Redesigning a nanobody against an EthD domain-containing protein

The target, an EthD domain-containing protein from Bacillales: MAKLIVIYEKPKDVEGFEKHYFGIHMPLARKFPKLTGASALRVVSAQNTDREPYLVVEAEFGSADDLRAALASAEGQAVTEDVANLIPFLHRPPVILIAE

The starting nanobody, numbered sequentially along its chain: QVQLVESGGGLVQAGGSLKVSCAASGRTSSFYALAWFRQAPGKEREFVSGIQWDGSTYYADSVKGRFTISRDNTKNTVSLQMDSLKPEDTAVYYCAAHLIFYLLRFGETEGAYWGQGTQVTVSS

This is the structural model for those sequences.
């Protein structure tokens, strides 16, 4: 089991970020090949961090190899290319974690 | 939409030093992880070193302790200082960019952006 975890800080334009994320970005991400689970969770409380986390997104795969192949696929490339459309709403890059 | 231009390659004697640089431009390029790869004649392209947006660095075992990667986010450039050079370091050095460093690290980077390469030649 492997997970891609993306932590977005509070956007400088929350309404614009949410419209694009949930309307366009999340539908693209649901097309990852061999995706076994996905969630998007708004952060209600954070401790011991100065990054002001806002949205935690998880994509689950059966293995690290499946996760790598998904990111390298045409579907994965569409997701990473669409990040360009989220960046105008963000102060800095999200935290990206790959965990086993 | 990310464009990468390398510079600073050349000929150097074994034991010498050389610095290669890469300028990244284009939409979203400042958010990308940057890495150096190299390809020697008759060999496959291999990961050399990488640096994330936050300055976290990674090195292939063959270059650890001899090479230093650094990044200037305001100029959007990455540099590789190569010390104690050996003839086996002779290769074309390529700059690469991807939003996800994990893919660059494993060399399976469909969708990565690549520079044209700069030749480094280490004579014995």
């Amino acid at each position: 089991m492997a997970k891609l975890i993306v932590i977005y800080e509070k956007p400088k334009d929350v309404e614009g970020f949410e419209k694009h994320y949930f309307g366009i970005h999340m539908p693209l991400a649901r097309k990852f090949p061999k995706l076994t689970g996905a969630s998007a969770l708004r952060v209600v409380s954070a401790q011991n961090t100065d990054r002001e986390p806002y949205l935690v997104v998880e994509a689950e795969f059966g293995s690290a190899d499946d996760l790598r192949a998904a990111l390298a696929s045409a579907e994965g490339q569409a997701v990473t290319e669409d990040v360009a459309n989220l960046i105008p709403f963000l102060h800095r890059p999200p935290v990206i974690l790959i965990a086993e | 939409q990310v464009q990468l231009v390398e510079s600073g390659g050349g000929l150097v004697q074994a034991g010498g030093s050389l610095k290669v640089s890469c300028a990244a431009s284009g939409r979203t390029s400042s958010f990308y992880a940057l890495a150096w790869f190299r390809q020697a004649p008759g060999k496959e392209r291999e990961f050399v070193s990488g640096i994330q947006w936050d300055g976290s660095t990674y090195y292939a075992d063959s270059v650890k302790g001899r090479f230093t990667i650094s990044r200037d986010n305001t100029k959007n450039t990455v540099s590789l200082q190569m010390d104690s050079l050996k003839p086996e370091d002779t290769a074309v050095y390529y700059c690469a960019a991807h939003l996800i460093f994990y893919l660059l690290r494993f060399g399976e980077t469909e969708g990565a952006y690549w520079g044209q390469g700069t030749q480094v030649t280490v004579s014995s």

All structures and binding effects here, however plausible, are computed predictions rather than measurements.

If we put arginine in place of the binder's Trp53, in CDR2, do we lose predicted affinity? Yes, it falls sharply, and the starting design remains the baseline. Tryptophan lies against the target's Arg92 and Pro93, whereas the variant cannot be placed reliably. Trading a broad ring for a positive charge beside another arginine is a likely cause.

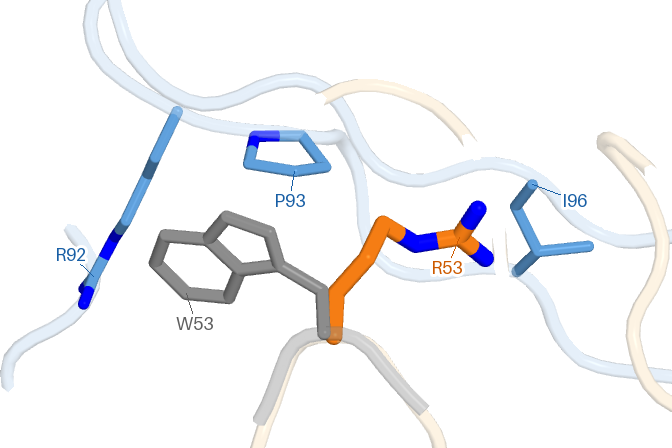
Arginine in place of Trp53, overlaid on the earlier pose near Arg92, Pro93 and Ile96, with the old side chain gray, the new one orange and target residues blue. Each close-up shows one of several predicted models, with close polar atoms joined by dashes; some don't hold up in repeat predictions, and the text doesn't count them.

With methionine in place of Glu108, in CDR3, is the binder predicted to attach better? Yes, and this becomes the baseline. A salt bridge to the target's Arg68 gives way to nonpolar contact with the same residue, while the binder's Arg27 loses a hydrogen bond to the backbone of target Ala84. Covering the arginine's hydrocarbon stem may be worth more than an exposed charge pair.

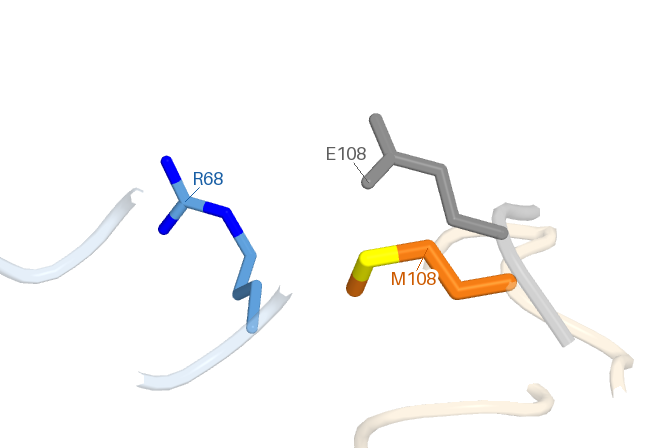
Methionine in place of Glu108, beside target Arg68.

How does phenylalanine in place of Glu110, also in CDR3, stack up against the baseline on predicted binding? Far behind it. Glutamate rests against the target's Ala72, but the variant finds no dependable position. A rigid, greasy ring may fit poorly beside this helix.

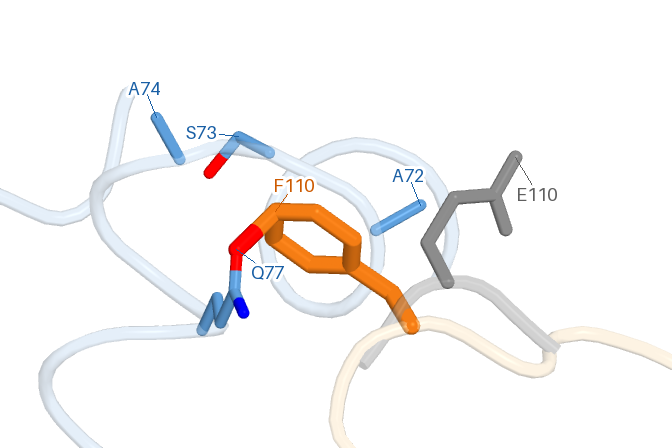
Phenylalanine in place of Glu110, near target Ala72, Ser73, Ala74 and Gln77.

Judge asparagine in place of Arg27 in CDR1, together with phenylalanine in place of Tyr102 and alanine in place of Leu103 in CDR3: does predicted binding drop? Yes, steeply, and no clear complex emerges. In the baseline, Arg27 hydrogen-bonds to the target's Asn85, Tyr102 hydrogen-bonds to Arg68 and touches Ile98, and Leu103 meets Leu71. The step threatens all three anchors, so none can be singled out.

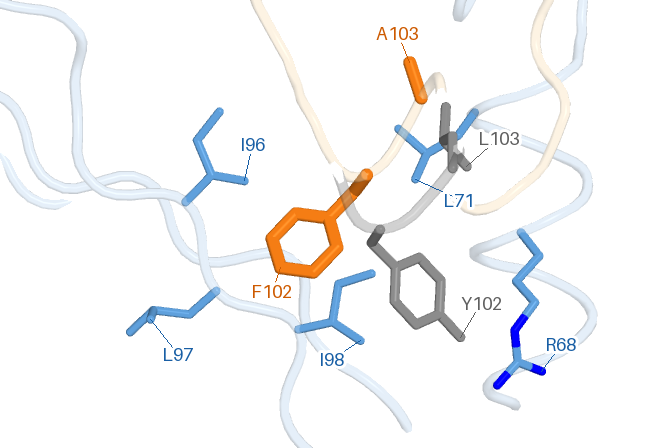
Phenylalanine in place of Tyr102 and alanine in place of Leu103, near target Arg68, Leu71 and Ile98.

If we put tyrosine in place of Phe106, in CDR3, does modelled affinity fall? Yes, a long way, and the binder's placement becomes uncertain. Phe106 has no lasting contact with the target, so the contacts do not explain why one added hydroxyl costs so much.

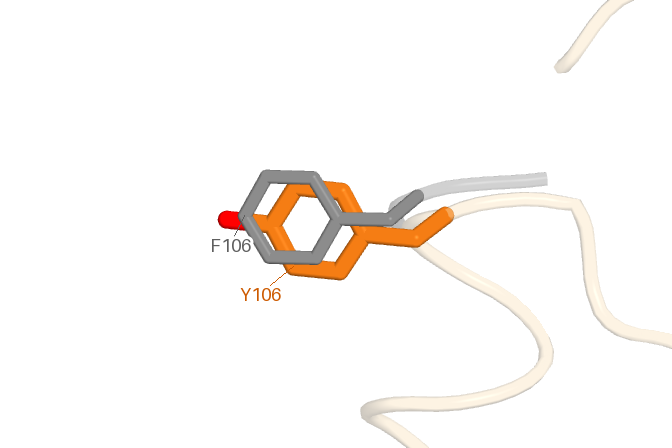
Tyrosine in place of Phe106, with no target residue close enough to show.

Could you say whether serine in place of Glu110 is expected to improve attachment? No, it is about as before, and the baseline stands. Serine keeps the contact with the target's Ala72 and adds hydrogen bonds to that residue's backbone and to Gln77. These may merely replace bonds to water, but the negative charge appears dispensable.

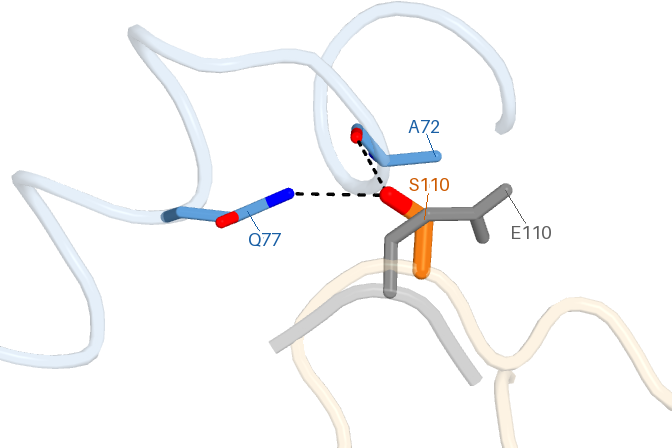
Serine in place of Glu110, with target Ala72 and Gln77.

How does glycine in place of Phe31, in CDR1, compare on predicted binding? Roughly level, so it is not adopted. The ring covers the target's Ile87, Arg92 and Pro93, whereas glycine only grazes Pro93. The binder's Thr28 also loses target Ile87, but its Leu99 gains Ile96, so a small rearrangement may compensate.

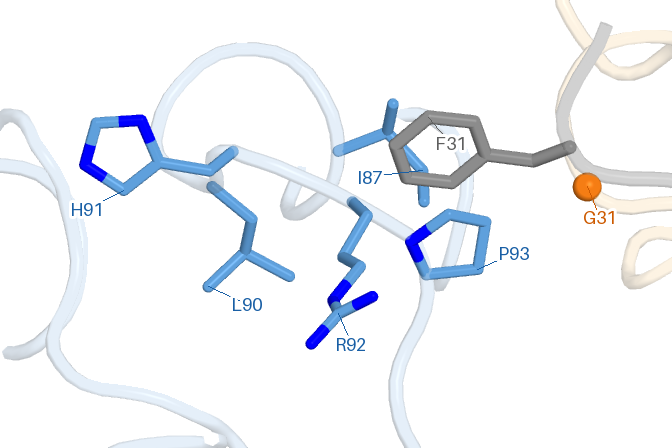
Glycine in place of Phe31, near target Ile87, Arg92 and Pro93.

Consider histidine in place of Leu99, in CDR3: does predicted binding drop? Yes, and the baseline stays. Both side chains touch the target's Val83. Elsewhere, the binder's Glu110 picks up target Gln77 and its Thr28 loses Ala84. A polar ring is probably a poorer partner for valine than leucine is.

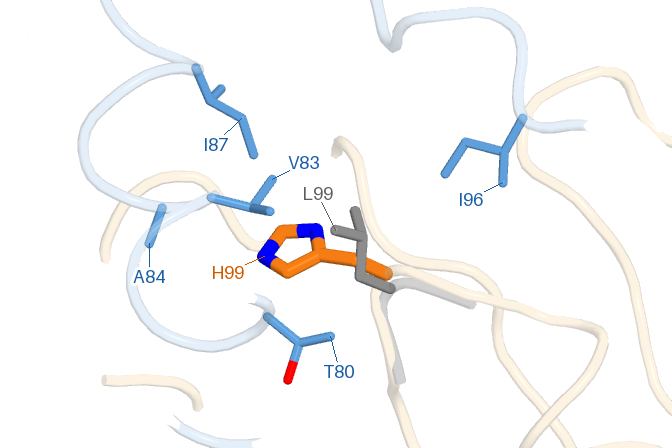
Histidine in place of Leu99, near target Thr80, Val83 and Ile96.

If we put glycine in place of Leu99, do we lose predicted affinity? Yes, a great deal, and the model settles on no convincing arrangement. Glycine has no side chain to offer the target's Val83, and it may also loosen the loop.

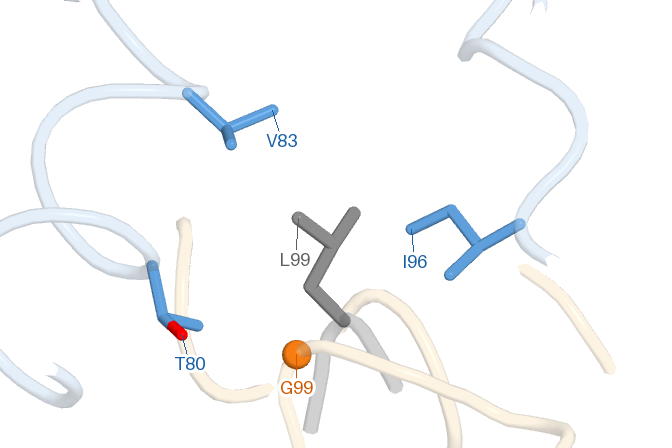
Glycine in place of Leu99, near target Thr80, Val83 and Ile96.

With valine in place of Phe31, aspartate in place of Trp53 and leucine in place of Glu110, is the binder predicted to attach better? No, far less well, with no reliable placement. Two rings that cover the target's Arg92 and Pro93 vanish while the contact at Ala72 turns nonpolar. Stripping the rings could be the cause, but this step cannot separate the mutations.

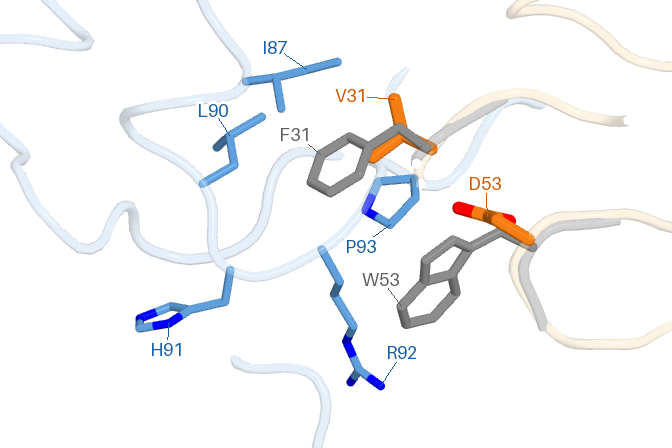
Valine in place of Phe31 and aspartate in place of Trp53, overlaid on the earlier pose near target Ile87, Arg92 and Pro93.

How does isoleucine in place of Arg27 stack up on computed binding? Behind the baseline. Arginine hydrogen-bonds to the target's Asn85, while isoleucine makes no persistent contact. Reach and a polar tip seem to matter here.

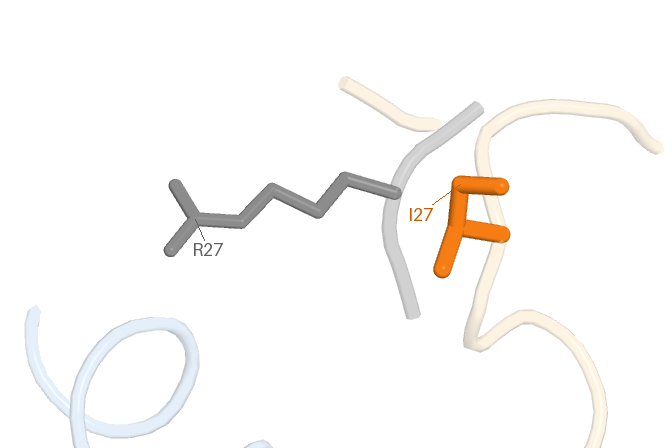
Isoleucine in place of Arg27, with the old binder overlaid on the new pose and no target residue close enough to show.

Judge proline in place of Leu99: does predicted binding drop? Yes, it drops. Proline still touches the target's Val83, so keeping that contact is not enough. Its short ring may fill the space less well or constrain the backbone awkwardly.

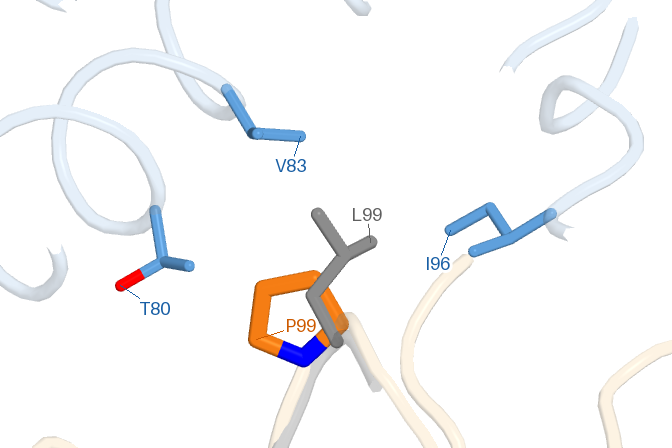
Proline in place of Leu99, near target Thr80, Val83 and Ile96.

If we put isoleucine in place of Phe31, do we lose modelled affinity? Yes, heavily. The ring's contacts with the target's Ile87, Arg92 and Pro93 give way to an uncertain complex. Since glycine is tolerated, lost surface alone cannot explain this; branching next to the backbone may crowd the site or distort CDR1.

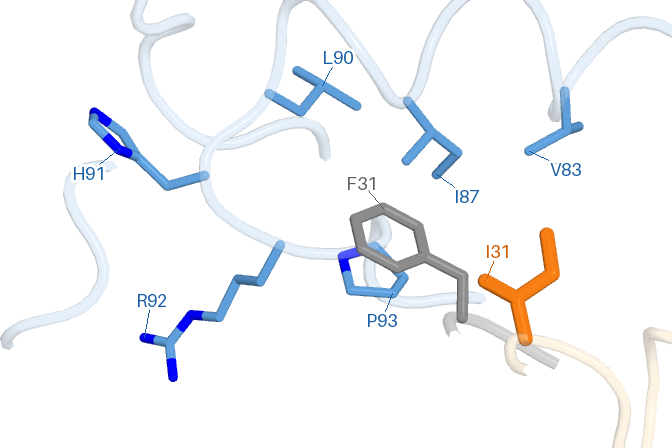
Isoleucine in place of Phe31, near target Ile87, Arg92 and Pro93.

Could you say whether aspartate in place of Trp53, tryptophan in place of Leu99 and tyrosine in place of Met108 are predicted to improve attachment? No, it is much weaker, and the binder has no clear position. The original residues meet the target at Arg92 and Pro93, at Val83, and at Arg68, respectively. Lost coverage at the first site or crowding at the others could be responsible.

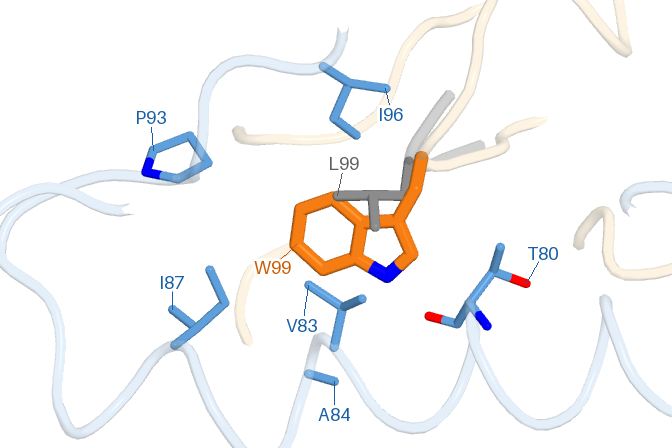
Tryptophan in place of Leu99, near target Thr80, Val83 and Ile96.

How does a variant with tyrosine in place of Phe31, tyrosine in place of Phe106 and lysine in place of Glu110 stack up on predicted binding? Ahead, and all three mutations enter the baseline. Tyr31 keeps the target's Ile87, Arg92 and Pro93, reaches Pro94 and hydrogen-bonds to the backbone of Arg92. Tyr106 makes no lasting contact, and Lys110 only brushes Ala72. The binder's Thr28 gains target Val83, and its Ile100 trades Thr80 for Ile96. The new hydrogen bond is a tempting explanation, but it is not tested separately. Tyr106 fares badly alone, so its effect seems to depend on its company.

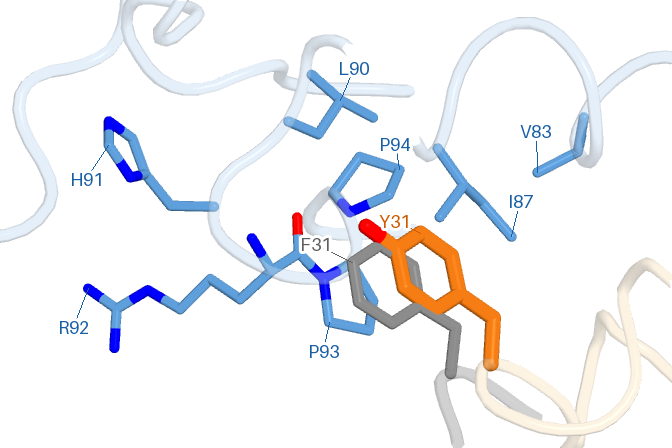
Tyrosine in place of Phe31, near target Ile87, Arg92, Pro93 and Pro94.

Consider proline in place of Ala112, in CDR3: does predicted binding drop? No, it climbs, and the mutation joins the baseline. Neither residue holds a contact with the target, but the binder's Tyr106 now leans against target Arg68 and hydrogen-bonds to it. Proline may stiffen the loop in a shape that brings this tyrosine within reach.

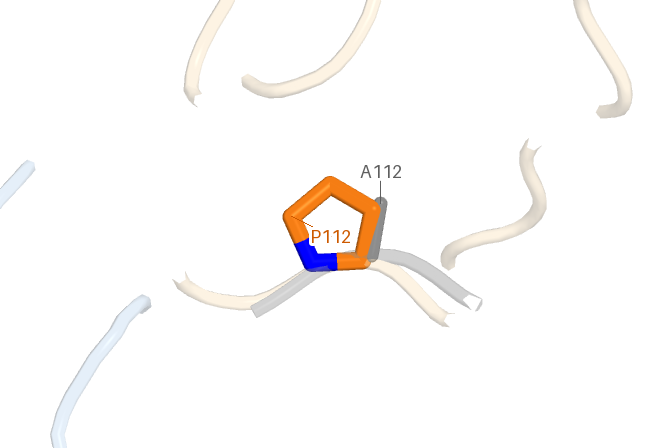
Proline in place of Ala112, with no target residue close enough to show.

If we put tyrosine in place of Thr28 in CDR1, with isoleucine in place of Met108 and valine in place of Gly111 in CDR3, do we lose predicted affinity? Yes, badly, and no trustworthy complex forms. Thr28 nestles against the target's Val83, Ala84 and Ile87, Met108 lies along Arg68, and Gly111 skims Ala72. Added bulk or branching could disturb any of these.

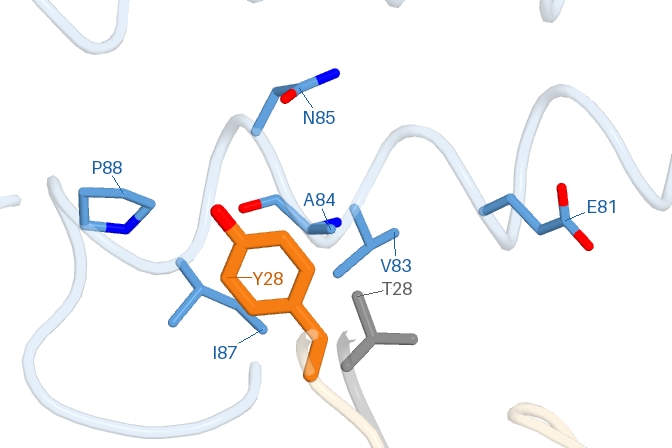
Tyrosine in place of Thr28, overlaid on the earlier pose near target Val83, Ala84 and Ile87.

With tryptophan in place of Tyr31, is the binder expected to attach better? No, about as before, so tyrosine stays. Tryptophan keeps the target's Ile87, Arg92 and Pro93 and spreads onto Val83, Leu90 and Pro94, but gives up the hydrogen bond to the Arg92 backbone. The gain and loss may cancel.

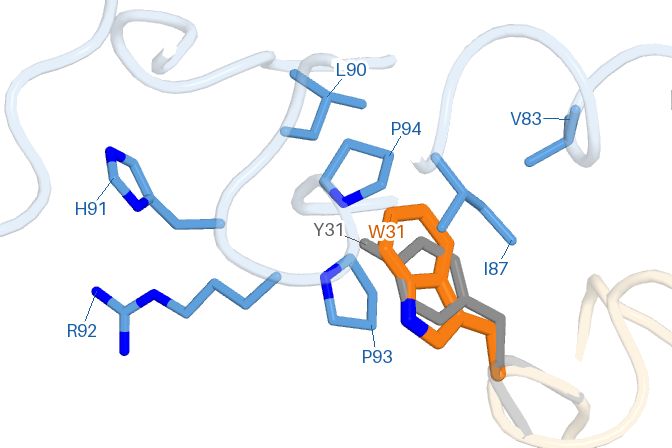
Tryptophan in place of Tyr31, near target Val83, Ile87, Leu90, Arg92, Pro93 and Pro94.

How does a variant with asparagine in place of Arg27, phenylalanine in place of Leu99 and phenylalanine in place of Tyr102 compare on predicted binding? Far behind the baseline, with its position unresolved. Arg27 meets the target's Ala84 and Asn85, Leu99 fits against Thr80 and Val83, and Tyr102 touches Ile98 and hydrogen-bonds to Arg68. A shorter reach, a bulkier side chain and a missing hydroxyl could each contribute.

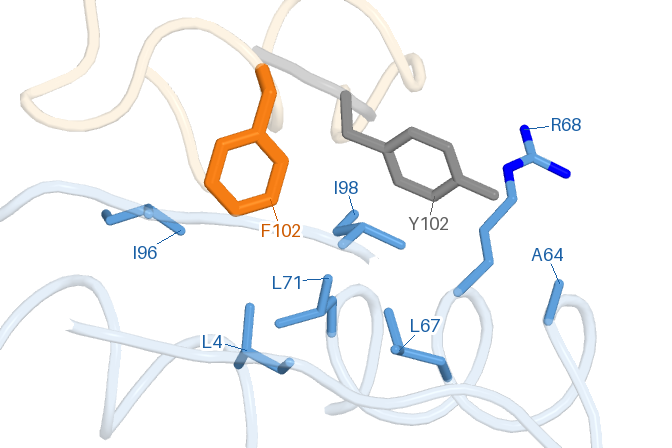
Phenylalanine in place of Tyr102, near target Arg68, Leu71 and Ile98.

The best design overall carries Tyr31, Tyr106, Met108, Lys110 and Pro112, and is predicted to bind far better than the start, with a confidently modelled interface: QVQLVESGGGLVQAGGSLKVSCAASGRTSSYYALAWFRQAPGKEREFVSGIQWDGSTYYADSVKGRFTISRDNTKNTVSLQMDSLKPEDTAVYYCAAHLIFYLLRYGMTKGPYWGQGTQVTVSS

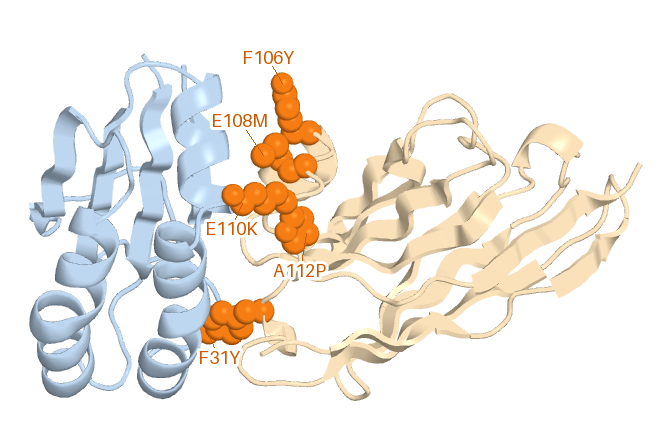
The final complex, with the target pale blue, the binder pale orange and the mutated side chains as orange spheres.

The predictions favor a binder that surrounds the target's Arg68, with methionine at 108 for nonpolar contact and tyrosines at 102 and 106 for hydrogen bonds, apparently helped by proline at 112. Nearby, the binder's Ile100 and Leu103 cover target Leu71. Leucine at 99, against target Thr80 and Val83, outperforms every replacement tried.

Along the target's Ala84, Asn85 and Ile87, the models favor keeping the long, polar Arg27 and the compact Thr28. Over target Arg92 and Pro93 they favor tryptophan at 53 and tyrosine or tryptophan at 31, although glycine matches the original phenylalanine there. Position 110, beside target Ala72, accepts polar side chains of varied charge.

The predictions argue against isoleucine at 27 or 31, arginine at 53, phenylalanine at 110, and polar or very small residues at 99. They also caution against judging a mutation by its contacts alone, since extra contacts can bring no gain and a residue away from the target can improve predicted binding.